# Substitutions in a minibinder against Christiangramia dihydroorotase

A protein surface made mostly of loops poses a mixed chemical problem. Its hydrophobic side chains offer area to bury, but its exposed backbone and polar groups give up water when covered and need other partners. The site considered here, on dihydroorotase from Christiangramia, combines such loops with a short helical stretch.

Target sequence: MKTILSLLFGFFISISAHAQEIPEVVVGETLEIGEAQQYGYAQIKLPPSNFILKQVGMLNFNDLKGTQVVVSKIKPSGNDEKTVILKRKDGKKFFGKFPFIKASYPKALVSGELNKV

Starting minibinder, 75 residues: SPLTAHDLAAIVMTAVRAGLSPRELREIARDLVEQYRKYASDREIIRLLREAARALRNEPPTVQRFIQLHIDELQ

A model of the two together, with the target as the first chain:
Amino acid sequence: MKTILSLLFGFFISISAHAQEIPEVVVGETLEIGEAQQYGYAQIKLPPSNFILKQVGMLNFNDLKGTQVVVSKIKPSGNDEKTVILKRKDGKKFFGKFPFIKASYPKALVSGELNKV
Amino acid sequence: SPLTAHDLAAIVMTAVRAGLSPRELREIARDLVEQYRKYASDREIIRLLREAARALRNEPPTVQRFIQLHIDELQ
């Protein structure tokens, strides 16, 4: 009986376990609206109005998904958070009425509610 | 399509996340109830609102207060 010796060379897969840096965001950058969370967008802030809530409540959030937006302004918010002011890339208004929406950055990127294009 | 508790939970969370004042939340609850009445009876809306309240039990207290404002309009 000959014993077969199996030599396993362990490949150390060097997992770069780190260096996940949050991508910078700049004025003029194009982003894309992604998937909402379970109960709508948490990091994208819609204008506080009765008209918006009626539209959101009667519409599928899929109407926002895939919309390309441009960063119009960036406001610091403290604790490494920023507020990004977004306009539609096509020059149209959100829901036919609002030229801008807001989002928390990088939270909206981390959540997938905004995506780099 | 029928009104669901998930629909109501999403509307509630959207309004709270928009940062509406207590007065604005009261005003919009009245308007939203009028919209819900196009889809369901008052009894069914209250049932769905209570289901939404259970689903959102771990959210900030403002969420439960806003749901109660809807129920108050229906009673």

All structures and binding outcomes here come from prediction, and none has been measured. Each mutant is compared with the parent sequence, meaning the best design up to that point.

The starting binder uses mainly its first two helices. In helix 1, His6, Ala9, Ala10, Met13 and Arg17 gather around target Tyr39, while Thr14 and Ala15 meet target Leu53. In helix 2, Asp31 hydrogen bonds to target Asn50.

## Arg17 to Met

The predicted affinity conferred by Arg17 to Met trails far behind that of the parent sequence. This helix 1 arginine hydrogen bonds to the backbone of target Tyr39 and rests against target Ala42. The mutant yields no reliable model of the complex. Methionine is long and flexible but cannot donate that hydrogen bond, a plausible cause of the loss.

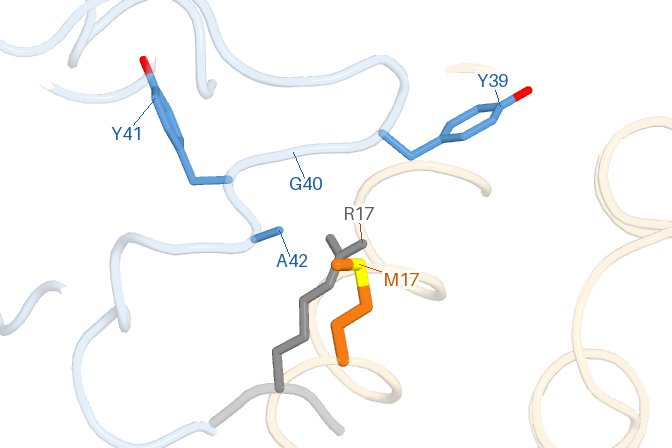
Arg17 to Met, with the old side chain in gray, the new one in orange, and target Tyr39, Gly40, Tyr41 and Ala42 in blue. Only one of the repeated predictions is pictured each time, with dashes for its possible hydrogen bonds; a bond that most other predictions lack is treated as absent in the text.

## Ala10 to Ser

With Ala10 changed to Ser, the binder is expected to bind about as strongly as before. The helix 1 alanine sits against target Tyr39, whereas serine only grazes that residue and target Phe61. A small hydroxyl group seems to offer these aromatic rings little.

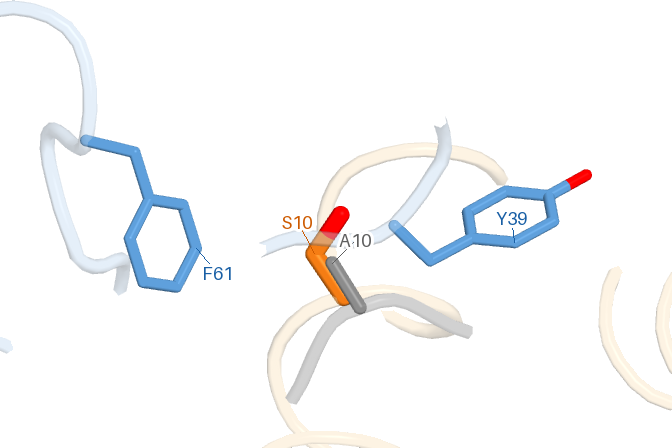
Ala10 to Ser, beside target Tyr39 and Phe61.

## Gln35 to Asp

The Gln35 to Asp mutant is essentially no different from the parent sequence in predicted binding. The helix 2 glutamine brushes target Lys54. Aspartate makes fuller contact with it, and binder Ile11 gains contact with target Leu53. Opposite charges can attract, but no salt bridge appears, and the substitution is not kept.

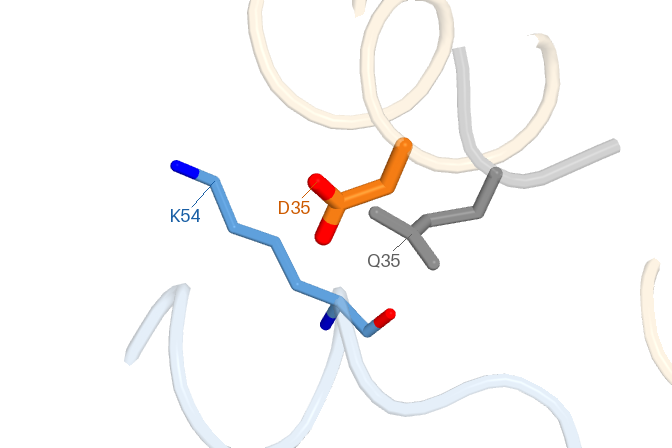
Gln35 to Asp, beside target Lys54.

## Arg17 to Tyr, Ile28 to Trp and Tyr39 to Met

Against the parent sequence, Arg17 to Tyr with Ile28 to Trp and binder Tyr39 to Met is predicted to be weaker. In helix 2, Ile28 lightly touches target Ser49, Asn50 and Leu53, and the binder's own Tyr39 lies against target Met58. The mutant cannot be placed with confidence. Losing the arginine's backbone bond may be enough, but neither other change is excluded.

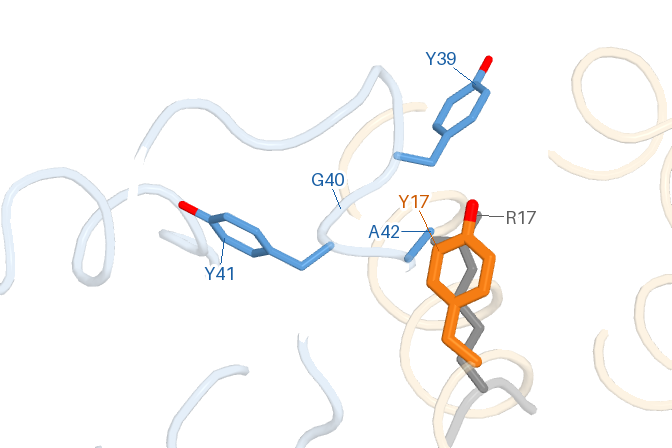
Arg17 to Tyr, beside target Tyr39, Gly40, Tyr41 and Ala42.

## Ala9 to Val, Ile11 to Val and Arg17 to Gln

Together, Ala9 to Val, Ile11 to Val and Arg17 to Gln confer a predicted affinity far below that of the parent sequence. In helix 1, Ala9 meets target Tyr39 and Ile11 meets target Gly57, but the mutant's position is uncertain. Glutamine can donate hydrogen bonds, though it may lack arginine's reach, and either valine could also contribute.

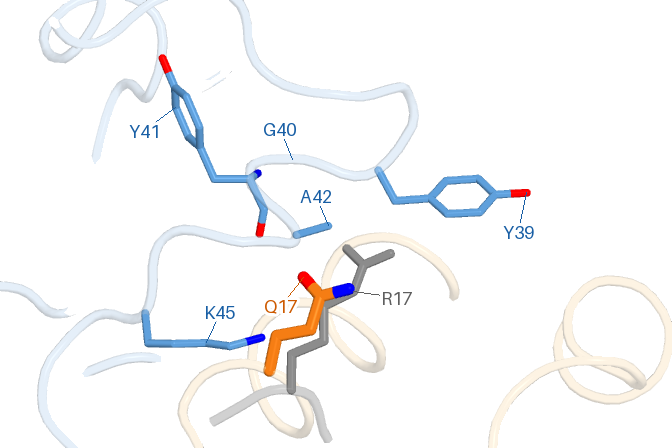
Arg17 to Gln, beside target Tyr39, Gly40, Tyr41, Ala42 and Lys45.

## Leu56 to Ile

If Leu56 becomes Ile, the binder is predicted to hold the target about as strongly. Both side chains reach from helix 3 to target Tyr39. These isomers supply similar hydrophobic bulk, and the contact appears indifferent to where they branch.

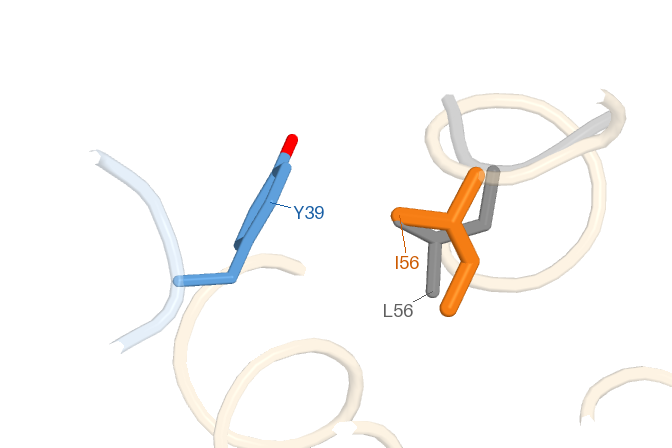
Leu56 to Ile, beside target Tyr39.

## Ala15 to Arg

The Ala15 to Arg mutant is a weaker predicted binder than the parent sequence. The alanine's methyl group on helix 1 lies against target Leu53, and with arginine no dependable arrangement emerges. A long, charged side chain probably fits poorly in this close, nonpolar contact.

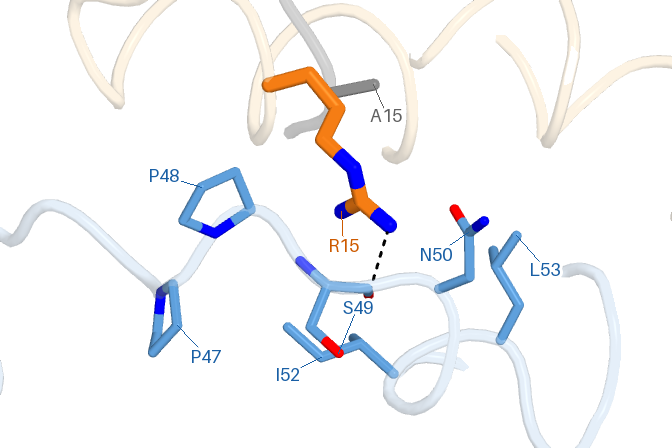
Ala15 to Arg, beside target Pro47, Pro48, Ser49, Asn50, Ile52 and Leu53.

## Ile11 to Ser, Ile28 to Ala and Gln35 to Asp

Set against the parent sequence, Ile11 to Ser with Ile28 to Ala and Gln35 to Asp is about equivalent in computed binding. Position 11 trades its contact with target Gly57 for a hydrogen bond to the backbone of target Leu53. Ala28 stays marginal, while Asp35 and binder Leu32 both meet target Lys54. The new contacts may offset the lost hydrophobic bulk, and the parent sequence stays.

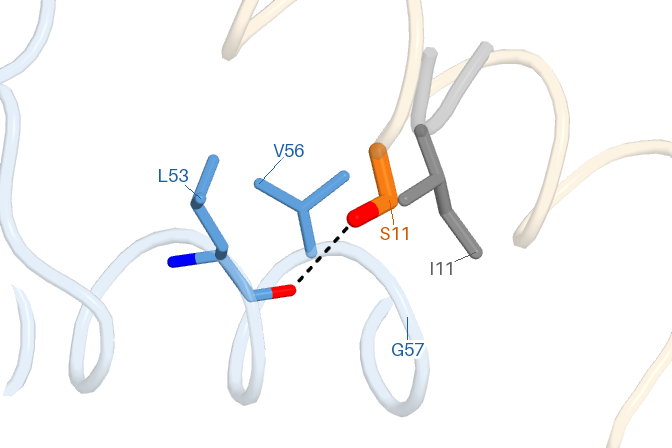
Ile11 to Ser, beside target Leu53, Val56 and Gly57.

## Arg17 to Ala

The predicted affinity conferred by Arg17 to Ala falls below that of the parent sequence. Alanine is too short to reproduce the arginine's contacts with target Tyr39 and Ala42, and the modelled complex is unreliable. Since both a long and a short nonpolar replacement lose ground, the arginine's polar tip probably matters.

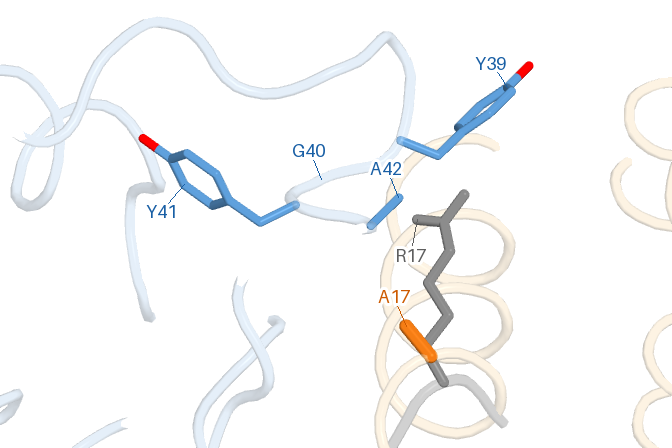
Arg17 to Ala, beside target Tyr39, Gly40, Tyr41 and Ala42.

## Ala9 to Leu

With Ala9 changed to Leu, the binder is expected to bind far less strongly. Alanine already touches target Tyr39, and the mutant finds no convincing placement. Leucine suits aromatic neighbors in general, so the likely problem is space, which would also fit the earlier mutant containing Val9.

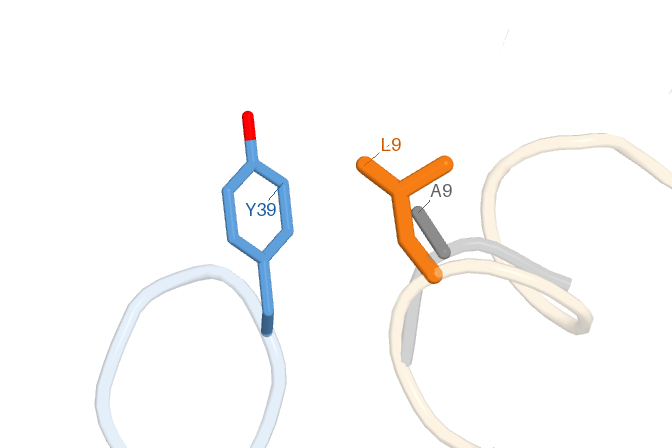
Ala9 to Leu, beside target Tyr39.

## Ile11 to Phe, Met13 to Ile and Ile28 to Val

The mutant combining Ile11 to Phe, Met13 to Ile and Ile28 to Val is a far weaker predicted binder than the parent sequence. Its placement is too doubtful to yield contacts. Phenylalanine might crowd target Gly57, or branched isoleucine might fit target Tyr39 less well than flexible methionine. Position 28 touches the target only lightly, but no single cause is isolated.

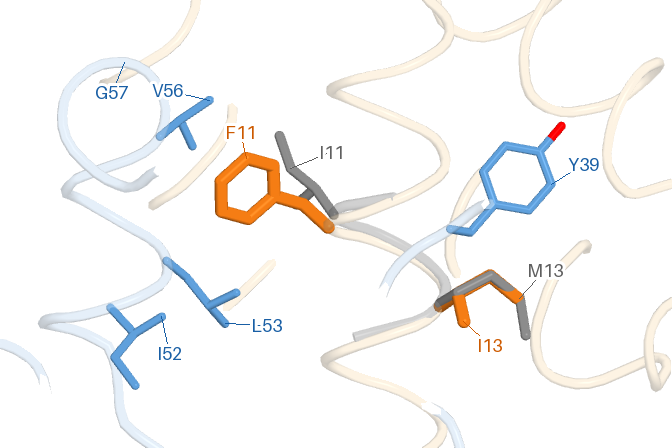
Ile11 to Phe and Met13 to Ile, beside target Tyr39, Ile52, Leu53, Val56 and Gly57.

## Ile28 to Met

Compared with the parent sequence, Ile28 to Met is roughly equivalent in predicted binding. Methionine turns the isoleucine's glancing contacts with target Asn50 and Leu53 into fuller ones. Extra contact at this spot apparently adds little, and isoleucine is retained.

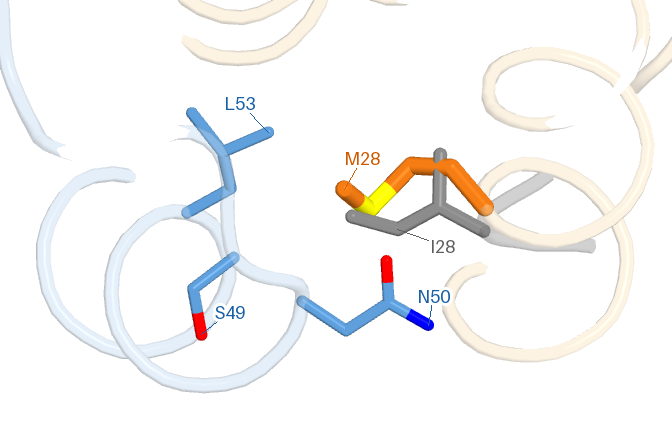
Ile28 to Met, beside target Ser49, Asn50 and Leu53.

## Ala10 to Val

The predicted affinity conferred by Ala10 to Val exceeds that of the parent sequence. Valine keeps the contact with target Tyr39 and extends it to target Phe61. Binder Arg17 also gains contact with target Tyr41, including a backbone hydrogen bond. Valine's methyl groups likely fill space by the two rings that alanine and serine leave open. This mutant becomes the parent sequence.

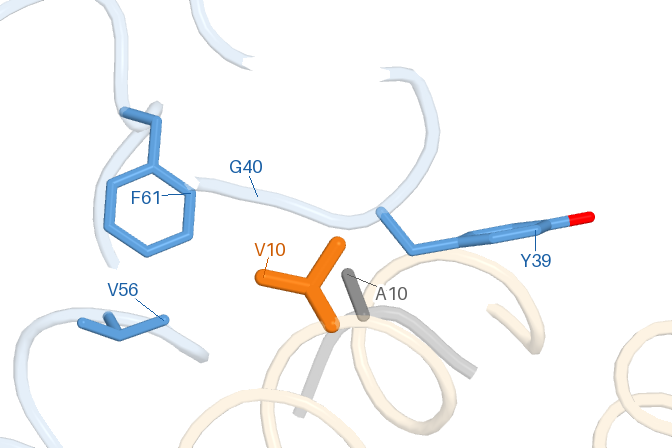
Ala10 to Val, beside target Tyr39, Gly40, Val56 and Phe61.

## Ile11 to Leu, Gln35 to Ile and Leu56 to Glu

Given Ile11 to Leu, Gln35 to Ile and Leu56 to Glu, the binder is predicted to bind much less strongly. In the parent sequence, Ile11 covers target Val56 and Gly57, Gln35 skims target Lys54 and Met58, and Leu56 meets target Tyr39. The mutant gives no trustworthy complex. Putting a charge into the hydrophobic contact at position 56 is one suspect, though it is not tested alone.

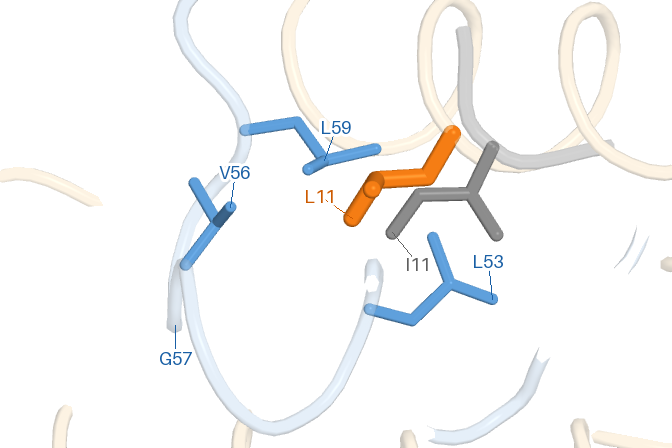
Ile11 to Leu, beside target Leu53, Val56, Gly57 and Leu59.

## Asp7 to Asn, Ala55 to Ser and Leu56 to Phe

The mutant with Asp7 to Asn, Ala55 to Ser and Leu56 to Phe is a weaker predicted binder than the parent sequence. Two faint contacts become hydrogen bonds, from Asn7 in helix 1 to the backbone of target Gly57 and from Ser55 in helix 3 to target Tyr39. Phe56 keeps the leucine's contact with that tyrosine. These contacts do not explain the decline.

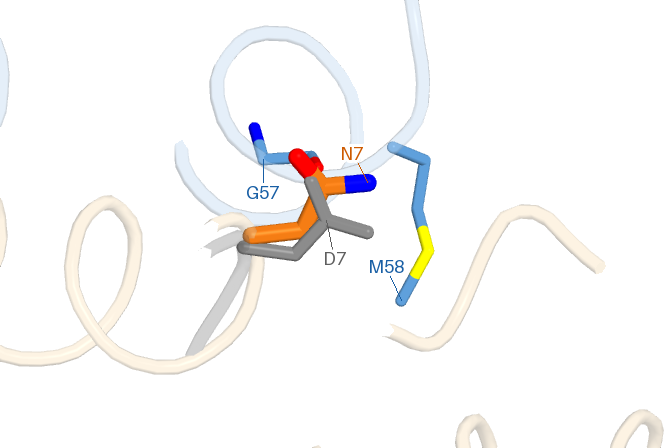
Asp7 to Asn, beside target Gly57 and Met58.

## Leu32 to His

Against the parent sequence, Leu32 to His is far stronger in predicted binding. The helix 2 leucine rests on target Leu53. Histidine keeps that contact, adds one with target Asn50 and hydrogen bonds to target Ser49. A ring bearing polar nitrogens plausibly suits this mixed surface.

The binder also shifts, so the gain may extend beyond one bond. Its Leu3, Ile11 and Thr14 gain contact with target Met58, Leu53 and Leu46, respectively, while its Ala18 and Leu20 leave target Pro48. His32 joins Val10 in the parent sequence.

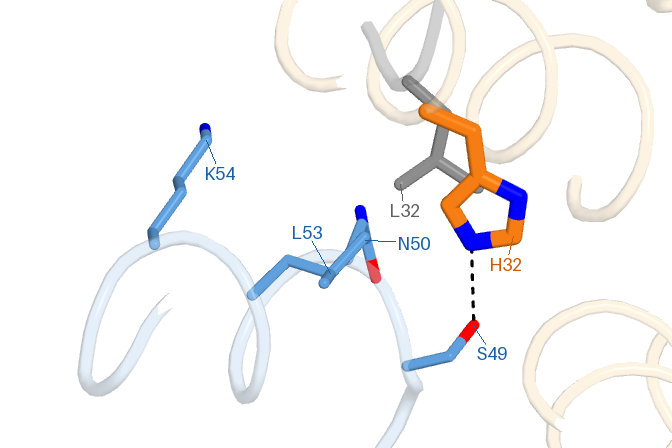
Leu32 to His, beside target Ser49, Asn50, Leu53 and Lys54.

## Ile45 to Leu

The predicted affinity conferred by Ile45 to Leu lies far below that of the parent sequence. Neither helix 3 side chain makes a lasting contact with the target, yet the binder moves. Its Asp31 loses target Asn50, hydrogen bond included, and meets target Lys54 instead, while its Thr14 loses target Ser49. The effect is presumably indirect, perhaps through packing between the binder's helices.

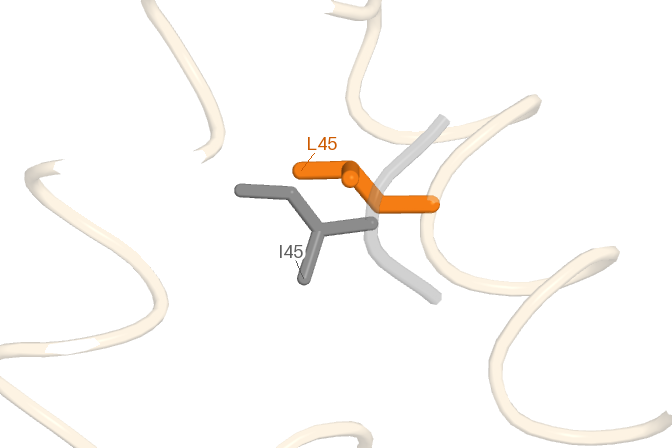
Ile45 to Leu, with no target residue near enough to be drawn.

## Leu20 to Ile, Glu27 to Asp and His70 to Leu

With Leu20 to Ile, Glu27 to Asp and His70 to Leu, the binder is expected to bind far less strongly. Loop residue Ile20 gains contact with target Pro48, while positions 27 in helix 2 and 70 in helix 4 stay clear of the target. Binder Thr14 loses target Ser49, and Asp31 loses its packing against target Asn50. Similar losses accompany Ile45 to Leu, suggesting that this patch matters, but the responsible substitution is unknown.

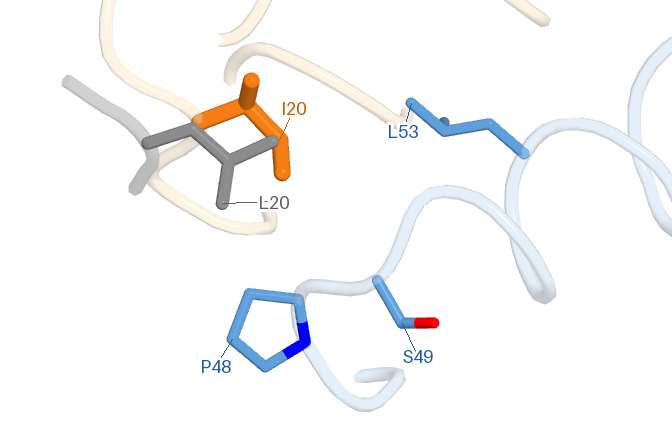
Leu20 to Ile, with the old binder laid onto the new pose, beside target Pro48, Ser49 and Leu53.

## Glu27 to Asp, Glu34 to Arg and Gln35 to Tyr

The mutant with Glu27 to Asp, Glu34 to Arg and Gln35 to Tyr is a stronger predicted binder than the parent sequence. Positions 27 and 34 of helix 2 make no persistent target contact before or after. Where glutamine meets only target Leu53, Tyr35 spans target Leu53, Gly57 and Met58 and hydrogen bonds to the backbone of Met58.

Binder Asp7 also gains target Met58, while binder Tyr39 loses it and His32 loses target Leu53. Tyrosine's broad ring and hydroxyl offer a plausible explanation, but the gain belongs to the three substitutions together, and all are carried forward.

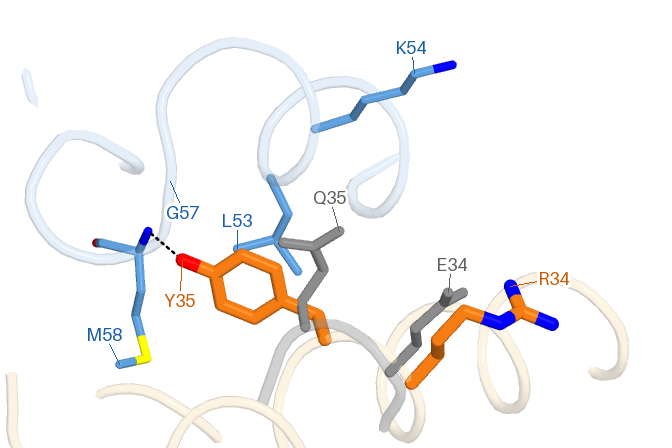
Gln35 to Tyr and Glu34 to Arg, beside target Leu53, Lys54, Gly57 and Met58.

## The resulting design

The best design overall carries Val10, Asp27, His32, Arg34 and Tyr35. It is predicted to bind far more strongly than the starting binder, with a confidently modelled interface.

Final sequence: SPLTAHDLAVIVMTAVRAGLSPRELRDIARDHVRYYRKYASDREIIRLLREAARALRNEPPTVQRFIQLHIDELQ

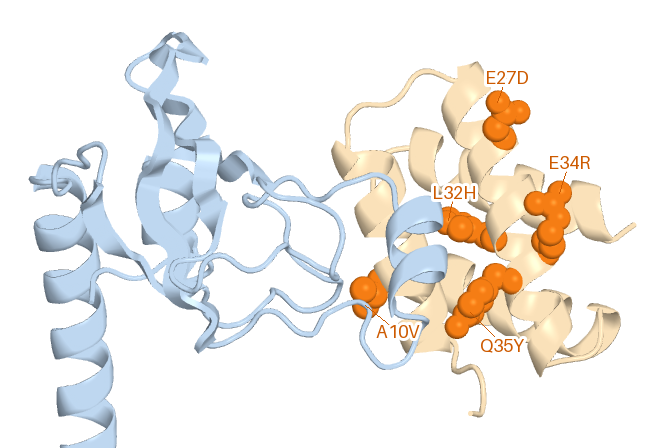
The whole final complex, with the target pale blue, the binder pale orange and the side chains that differ from the start as orange spheres.

## What the predictions favor at this site

Around target Tyr39, the predictions favor closely fitted nonpolar side chains: a small alanine at binder position 9, valine at 10 to reach target Phe61 as well, and leucine or isoleucine at 56. Met13 completes this group, though it is never varied alone. Two polar residues flank it. His6 hydrogen bonds to the backbone of target Gln38, and Arg17 to the backbone of target Tyr39 and Gly40. Every mutant lacking that arginine is predicted to be weaker.

Along the target's helix and the following loop, the predictions favor side chains that both pack and hydrogen bond: His32 at target Ser49, Asp31 at target Asn50 and, on less direct evidence, Tyr35 at the backbone of target Met58. Binder Ile11 and Thr14 add packing that includes target Phe61, and position 28 tolerates some variation.

The predictions argue against leucine at binder position 9, arginine at 15, replacing Arg17 and disturbing the contacts with target Ser49 and Asn50. They also warn against assuming that more hydrogen bonds must help, or that a conservative change away from the interface, such as Ile45 to Leu, is harmless.